Designing a minibinder against ribosomal RNA small subunit methyltransferase A

How do you hold on to a protein surface that mixes oily side chains with charged and polar ones? Covering the oily parts pays, but any polar group buried along the way needs a partner to replace the water it loses. Our target is ribosomal RNA small subunit methyltransferase A from Alphaproteobacteria, and our binder is a helical protein of 91 residues. All structures and binding effects here are computed rather than measured, and they may be mistaken.

Here is the target: MPEDKNHNNQYKKNLEQSGIHPSKKLGQNFIFDKNILNKITSLINPDACDLVIEIGPGLGGLSEALLNNNVKKILLLEKDRQFTQLLNALKSKYPDQIDIIFEDAINFNFDIENYKNITIISNLPYNVATKILTTLINTHHSTNKLKNMVLMFQKEVAQRITANYGNKHYGRISIISQYLYQCNVEFDLNPAVFYPKPKVDSSIVSFKSLERKSGPDIKVLESITRAAFSQRRKKIRTSLKGIISQTDLAEKLNINVDLRAEQLSVNEYLKISEYLEKLS

And here is the starting binder: LREEILELALELISAAQEMSSSSSFDSASDSDSESGSSSEDQEEFFAEMLEFILAFLNAEANDEGLSEEQEQRILRQFERWKREFQRRLQQ

Predicted starting complex, target first:
């Protein structure tokens, strides 16, 4: 094991002599521990979905764990083309089970023809995790196809996703996520399980579709929650003034207008959103 | 041979998975917390190996030709890492 500086310099000289230069640093945090990878994939019931989409498979560790958990069909969605050869090698071991698409998940259409019950799994890059989650939720709202998700977040983000009203973590992402999904933190991951090590703990969050028969347009819900939470310290009668009257809130919806944004339940936000849809 | 190098890259990634399973199990917060330098050495070892593997794979993805000499050097480096993993997994 190289403990000193001279051994590291020899390693770098050997790399330079090979004619290959490391042109970029690792931009991702990888999990190698097979027990952890298997624990994550065990949250998926392989008999209960038509397709598993893995976002950002990277080195393919979680992808291989999915196959070990008897998942029958996997789509690997990868933005970074440096993983092409590793993922193709995995595909050649499982040619009938793995498809690969190189595309940014933010731009990908998850409404895949001929699949009705899709599970999403991902070790999300933390800088885009919330944006990807929002994309997935919007897709599920319009298609009813993304029935289950198993996603990794920084622990604080996971707490916001799963928080109940009145909790200090409760916010817009709590409401948008819990509109369509039962959201649970399944377990936490210590930074030591990642290479390179991140600065904070991570959490695995499961999302199980609530299979709502009806509900508001998610864009109306997003608009209402944006307005309410932009003025968190104000009472809802003030923060939603100009959008819905306090008379309608109190009398038609039975909502306490003296509450603040974080004190209204998800169902109360849904009632407001549905009411406004009927007026437009 | 490119196929041989790629197969060895997959073996190295698999070996890292095996080693991480042992290290994670052994690094429960008791006496192993004082061996943090060994955890940092493992992180540096994995990071350096992965950067090289990814650099090689990126060169292949961009159709950058490597001479037979360069391929042999890469193969020898991957074989050295394979032997190092074998030593670490056996104790």
């Amino acid at each position: 094991m190289p403990e000193d500086k001279n051994h590291n310099n020899q390693y770098k000289k050997n790399l330079e002599q090979s004619g290959i230069h490391p042109s970029k640093k690792l931009g991702q945090n990888f999990i190698f521990d097979k027990n952890i990878l298997n624990k994550i994939t065990s949250l998926i019931n392989p008999d209960a979905c038509d397709l598993v989409i893995e976002i950002g498979p990277g080195l393919g560790g979680l992808s291989e764990a999915l196959l070990n958990n008897n998942v029958k069909k996997i789509l690997l969605l990868e933005k970074d083309r440096q993983f092409t050869q590793l993922l193709n090698a995995l595909k050649s071991k499982y040619p009938d089970q793995i498809d690969i698409i190189f595309e940014d998940a933010i731009n990908f259409n998850f409404d895949i023809e001929n699949y009705k019950n899709i599970t999403i799994i991902s070790n999300l890059p933390y800088n885009v995790a919330t944006k990807i989650l929002t994309t997935l939720i919007n897709t599920h709202h319009s298609t009813n196809k993304l029935k289950n998700m198993v996603l990794m977040f920084q622990k604080e983000v996971a707490q916001r996703i799963t928080a109940n009203y009145g909790n200090k973590h409760y916010g817009r992402i709590s409401i948008i996520s819990q509109y369509l999904y039962q959201c649970n933190v399944e377990f936490d991951l210590n930074p030591a399980v990642f290479y390179p090590k991140p600065k904070v703990d991570s959490s695995i969050v499961s999302f199980k579709s609530l299979e709502r028969k009806s509900g508001p347009d998610i864009k109306v819900l997003e608009s209402i929650t944006r307005a309410a939470f932009s003025q968190r310290r104000k009472k809802i009668r003030t923060s939603l003034k100009g959008i819905i009257s306090q008379t309608d809130l109190a009398e038609k919806l039975n909502i306490n207008v003296d509450l603040r944004a974080e004190q209204l339940s998800v169902n109360e936000y849904l009632k407001i959103s549905e009411y406004l849809e009927k007026l437009s | 041979l490119r196929e041989e190098i790629l197969e060895l890259a997959l073996e190295l990634i698999s070996a890292a998975q095996e080693m991480s399973s042992s290290s994670s199990f052994d690094s429960a917060s008791d006496s192993d917390s004082e061996s943090g330098s060994s955890s940092e050495d493992q992180e540096e070892f994995f990071a350096e190996m992965l950067e090289f593997i990814l650099a090689f794979l990126n060169a292949e993805a961009n159709d950058e030709g490597l001479s037979e000499e360069q391929e042999q050097r890469i193969l020898r480096q991957f074989e050295r890492w394979k032997r190092e993993f074998q030593r670490r997994l056996q104790q």

Each round makes substitutions in the parent sequence, meaning the best binder so far, and is judged against it. At the outset, the binder has no dependable modelled position on the target.

Round 1. Introducing E43V/L54H/W81L into the binder lowers its predicted affinity. Positions 43 and 54 lie in helix 2, and 81 in helix 3. Neither version docks reliably, so we have no contacts to explain the loss, and we keep the parent.

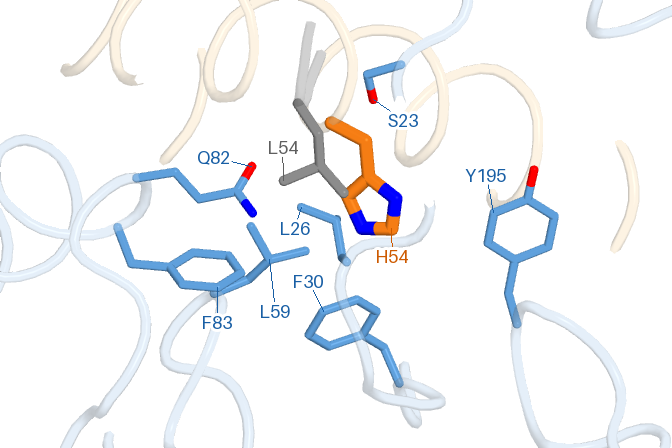
Binder substitution L54H near target L26, F30 and F83, with the old side chain gray, the new one orange and target residues blue. Each close-up shows one of several predicted models, with close polar atoms joined by dashes; the discussion ignores those that don't recur across predictions.

Round 2. Next comes S21K/S24M/L54V, and the result is a looser predicted binder than the parent. These changes touch helix 1, a loop and helix 2, and the placement stays uncertain. Both setbacks so far remove L54, though never alone.

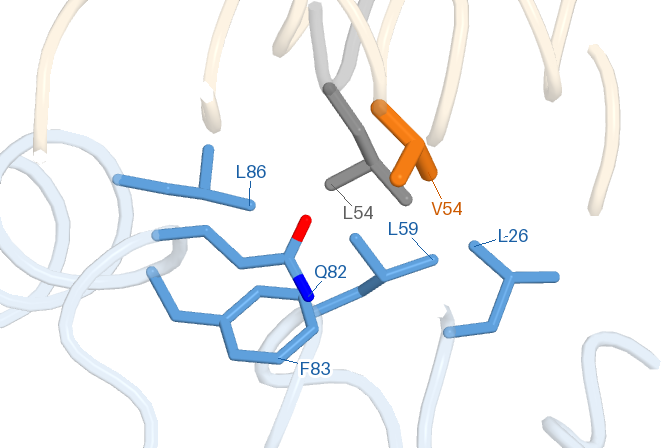
Binder substitution L54V, with target L26, L59, F83 and L86.

Round 3. The E48Q/E60A/L66N change seems to do nothing for predicted binding. It removes two negative charges from helix 2 and makes a loop residue polar, yet no clear docking emerges. The parent stays.

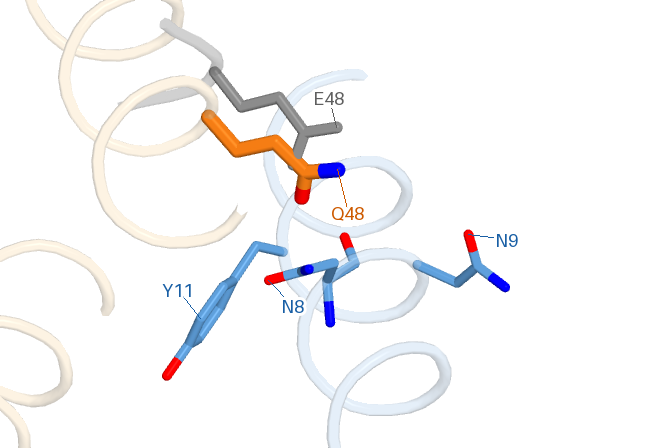
Binder substitution E48Q, with target N8, N9 and Y11.

Round 4. Introducing E18M/L50M/E60K weakens predicted binding. We have put flexible methionines into helices 1 and 2 and reversed a charge in helix 2. With the complex still ill defined, we cannot say which matters, and we drop all three.

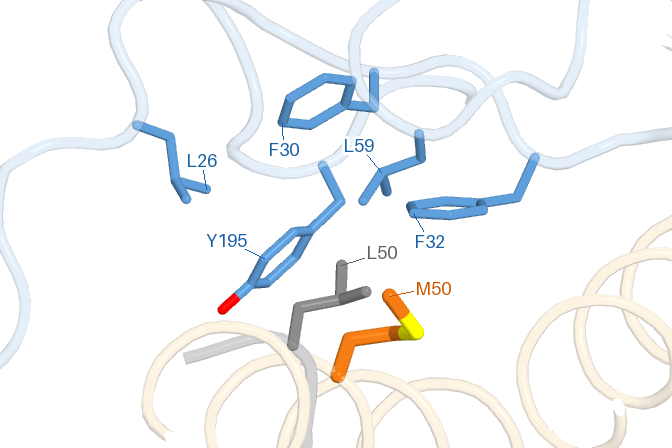
Binder substitution L50M, with target F30, F32 and Y195.

Round 5. Now we evaluate F46V, which gives a tighter predicted binder and a new parent sequence. The binder finally takes up a definite position. Yet V46, in helix 2, makes no consistent contact with the target, so its contacts do not explain the gain.

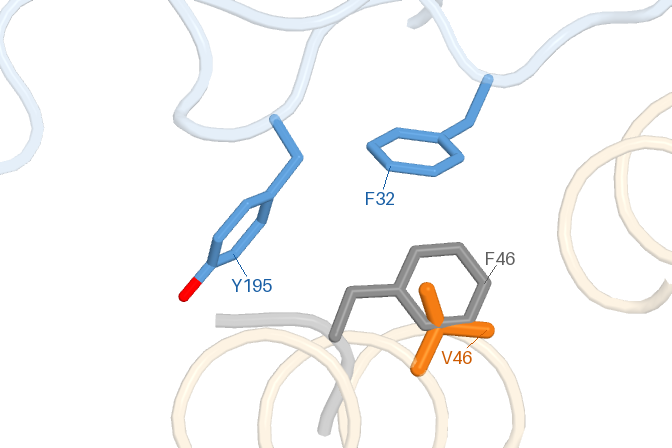
Binder substitution F46V, with target F32 and Y195.

Round 6. The E44N/L50W/E51I change, all in helix 2, seems to hurt predicted binding badly. In the parent, E44 grazes target H7, L50 rests against target F32 and Y195, and E51 lies against target Y11 while hydrogen bonding to Y195. The variant no longer docks convincingly, and we discard it. Tryptophan may be too bulky here, and isoleucine cannot make that side-chain hydrogen bond.

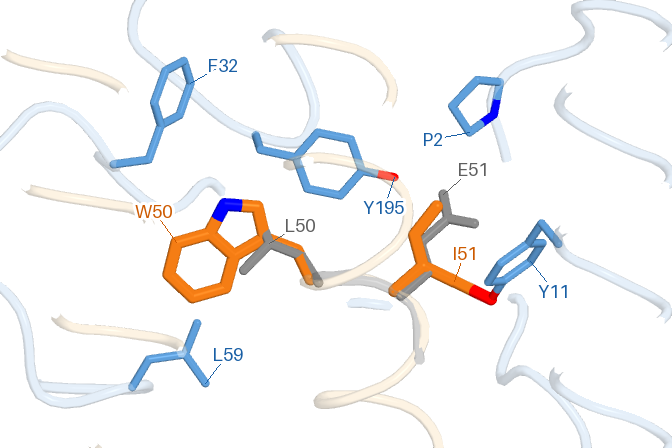
Binder substitutions E51I and L50W, with target Y11, F32 and Y195.

Round 7. Introducing S14R/Q17N/E43R leaves predicted affinity about where it was. In helix 1, R14 forms a salt bridge with target E64, where serine had no lasting contact. N17 keeps glutamine's contact with target K34 and adds a backbone hydrogen bond to it, but gives up target F32 and L37. In helix 2, previously idle position 43 now meets target F32, Y195 and the backbone of A192. However, the binder shifts, and its L50 and E51 lose target Y195. Gains and losses may cancel, and the parent stays.

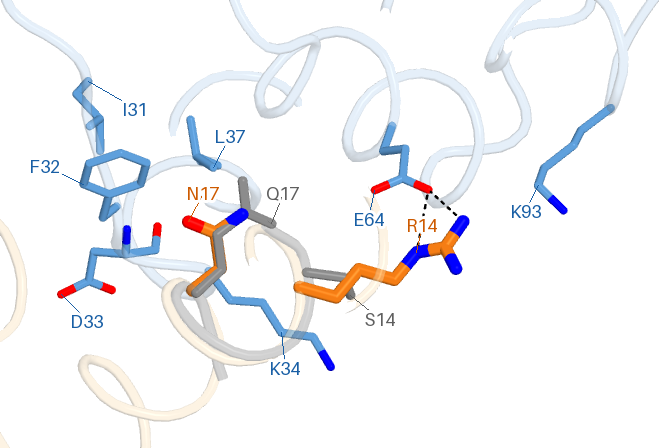
Binder substitutions Q17N and S14R, with target F32, K34, L37 and E64.

Round 8. With S20G/E43R/E44R, we get a tighter predicted binder and a new parent. In helix 1, position 20 trades a hydrogen bond to the target F32 backbone for a glancing contact with target D33. R43 makes the same contacts as in round 7, position 44 moves from target H7 to Y195, and the binder shifts. Arginine plausibly suits this loop, since its long chain can lie on an aromatic ring while its tip reaches backbone oxygens. Still, no single substitution can take the credit.

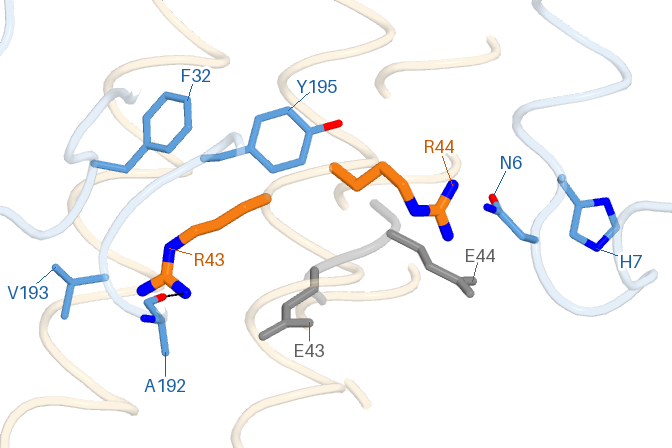
Binder substitutions E43R and E44R, with target H7, F32, A192 and Y195.

Round 9. The A16K/R44W/E51I change seems to damage predicted binding severely. In the parent, helix 1's A16 sits against target F32 and R44 against target Y195, while E51 touches target P22, K25 and L26 and hydrogen bonds to the L26 backbone. The variant has no reliable placement, so we set it aside. Lysine may crowd the target's F32, and E51I again accompanies a large loss, but neither is tested alone.

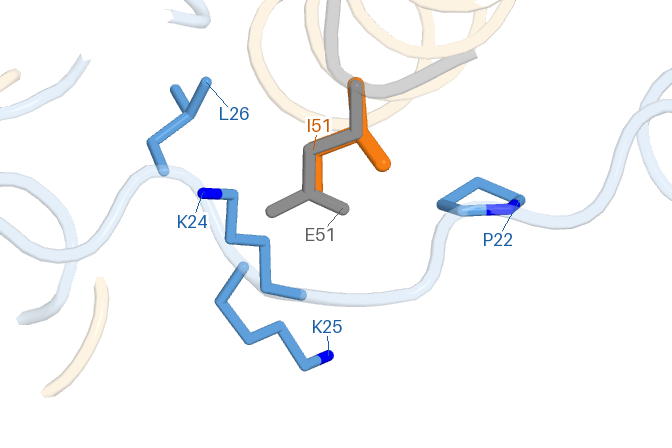
Binder substitution E51I, laid onto the parent's pose, with target P22, K24, K25 and L26.

Round 10. Introducing M49F raises predicted affinity greatly, and we carry it forward. Neither residue at this helix 2 position holds a contact with the target. Instead the binder shifts: its L10 settles against target L86, A89 and L90, while its L6 leaves target L86, R43 leaves target F32 and R44 leaves target Y195. The effect looks indirect, perhaps arising from packing between the binder's own helices.

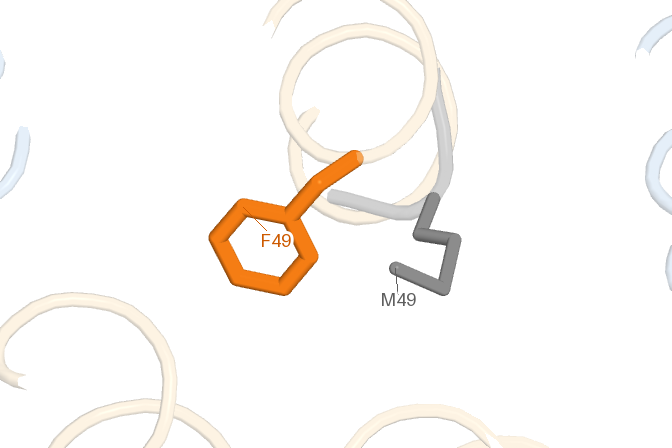
Binder substitution M49F, with no target residue close enough to be drawn.

Round 11. Here it is Q17N/V46F/E60L under test, and the binder is predicted to be tighter, so it becomes the parent. N17 loses target L37 but keeps F32, K34 and the backbone hydrogen bond. F46 lies against target F32 and Y195, as V46 had come to do. In helix 2, L60 packs against target Q85, which glutamate only brushed, and binder R2 gains a hydrogen bond to Q85. Closer packing there may contribute, though we cannot separate the three. Notice that phenylalanine is back at 46, so round 5 gave no general rule favoring a small residue.

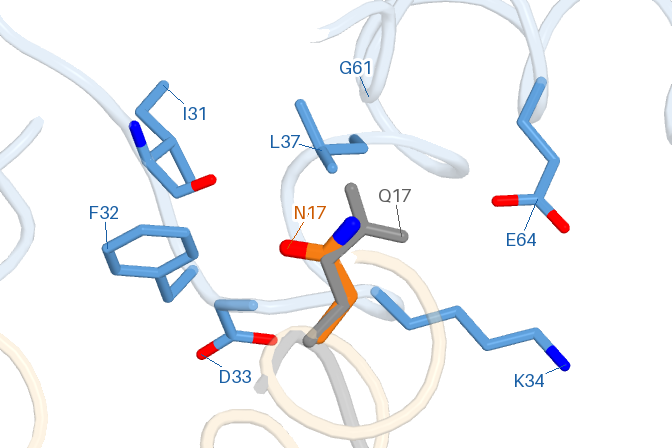
Binder substitution Q17N, with target F32, K34 and L37.

Round 12. The M19Y/S21G/R80G change seems to make little difference to predicted binding. Positions 19, in helix 1, and 80, in helix 3, have no stable target contact before or after. Position 21 exchanges packing on target K34 and N35 for a backbone hydrogen bond to N35. Binder Q77 picks up target N14 and S18, without net benefit, and we keep the parent.

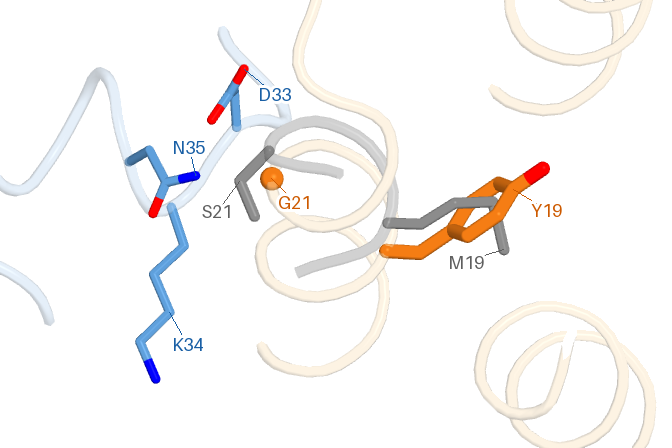
Binder substitutions S21G and M19Y, with target D33, K34 and N35.

Round 13. Introducing I13D lowers predicted affinity sharply. In helix 1, I13 packs against target L59 and L86, whereas the aspartate variant has no dependable docking. The likely reason is that leucines offer a buried charge nothing to pair with. We keep isoleucine.

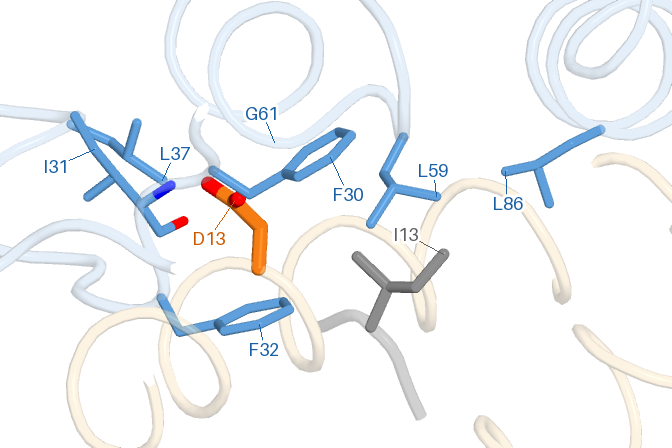
Binder substitution I13D, laid onto the parent's pose, with target F32, L59 and L86.

Round 14. We turn to A16P/L57K/A61L, a far looser predicted binder than the parent. Before the change, A16 touches target F32, while in helix 2, L57 meets target F83 and L86, and A61 meets target Q82. Afterward, the placement is uncertain. Proline could disrupt helix 1, lysine could bury a charge, and leucine could crowd its neighbors. We keep none of them.

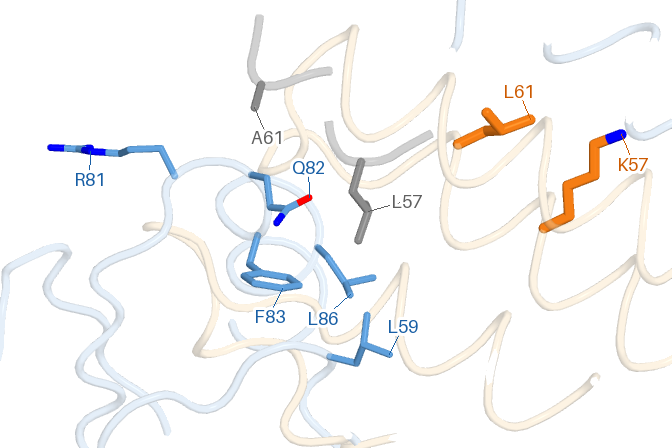
Binder substitutions L57K and A61L, laid onto the parent's pose, with target Q82, F83 and L86.

Round 15. The S14R change seems to leave predicted binding much the same. Serine now hydrogen bonds to target E64. Arginine makes that a salt bridge, but also approaches the positive charge of target K93, which may offset the attraction. Binder W81 gains contact with target Y11, yet the parent stays.

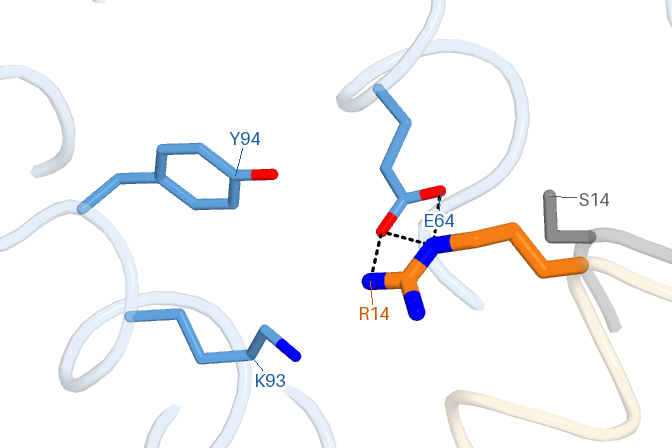
Binder substitution S14R, with target E64, K93 and Y94.

Our best design is therefore the one from round 11, with a confidently modelled interface and far better predicted binding than the start. Its net substitutions are Q17N/S20G/E43R/E44R/M49F/E60L.

Here is its sequence: LREEILELALELISAANEMGSSSSFDSASDSDSESGSSSEDQRRFFAEFLEFILAFLNALANDEGLSEEQEQRILRQFERWKREFQRRLQQ

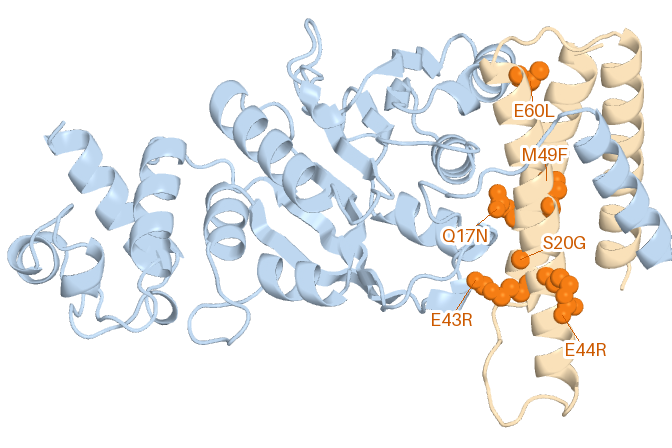
The final complex, with the target pale blue, the binder pale orange and side chains that differ from the start as orange spheres.

So what does this target want? The predictions favor a hydrophobic center. From helix 1, binder L10 and I13 cover the target patch of L59, L86, A89 and L90. From helix 2, binder F46, L50, L54 and L57 cover target L26, F30, F32, F83, L86 and Y195. Position 13 has the most direct evidence, and phenylalanine at 49 appears to help from behind the interface.

Around that center, the models favor polar residues with partners: binder R2 with target Q85, S14 with target E64, N17 and E18 with target K34, and R43 with the backbone of target A192 and F194. Binder L60 adds packing against target Q85.

Above all, the predictions argue against a negative charge at binder position 13. More tentatively, because these changes came in groups, avoid lysine at 57, lysine or proline in place of the small A16, tryptophan at 50 and isoleucine at 51. And do not count on a new salt bridge to improve predicted binding when a like charge sits nearby.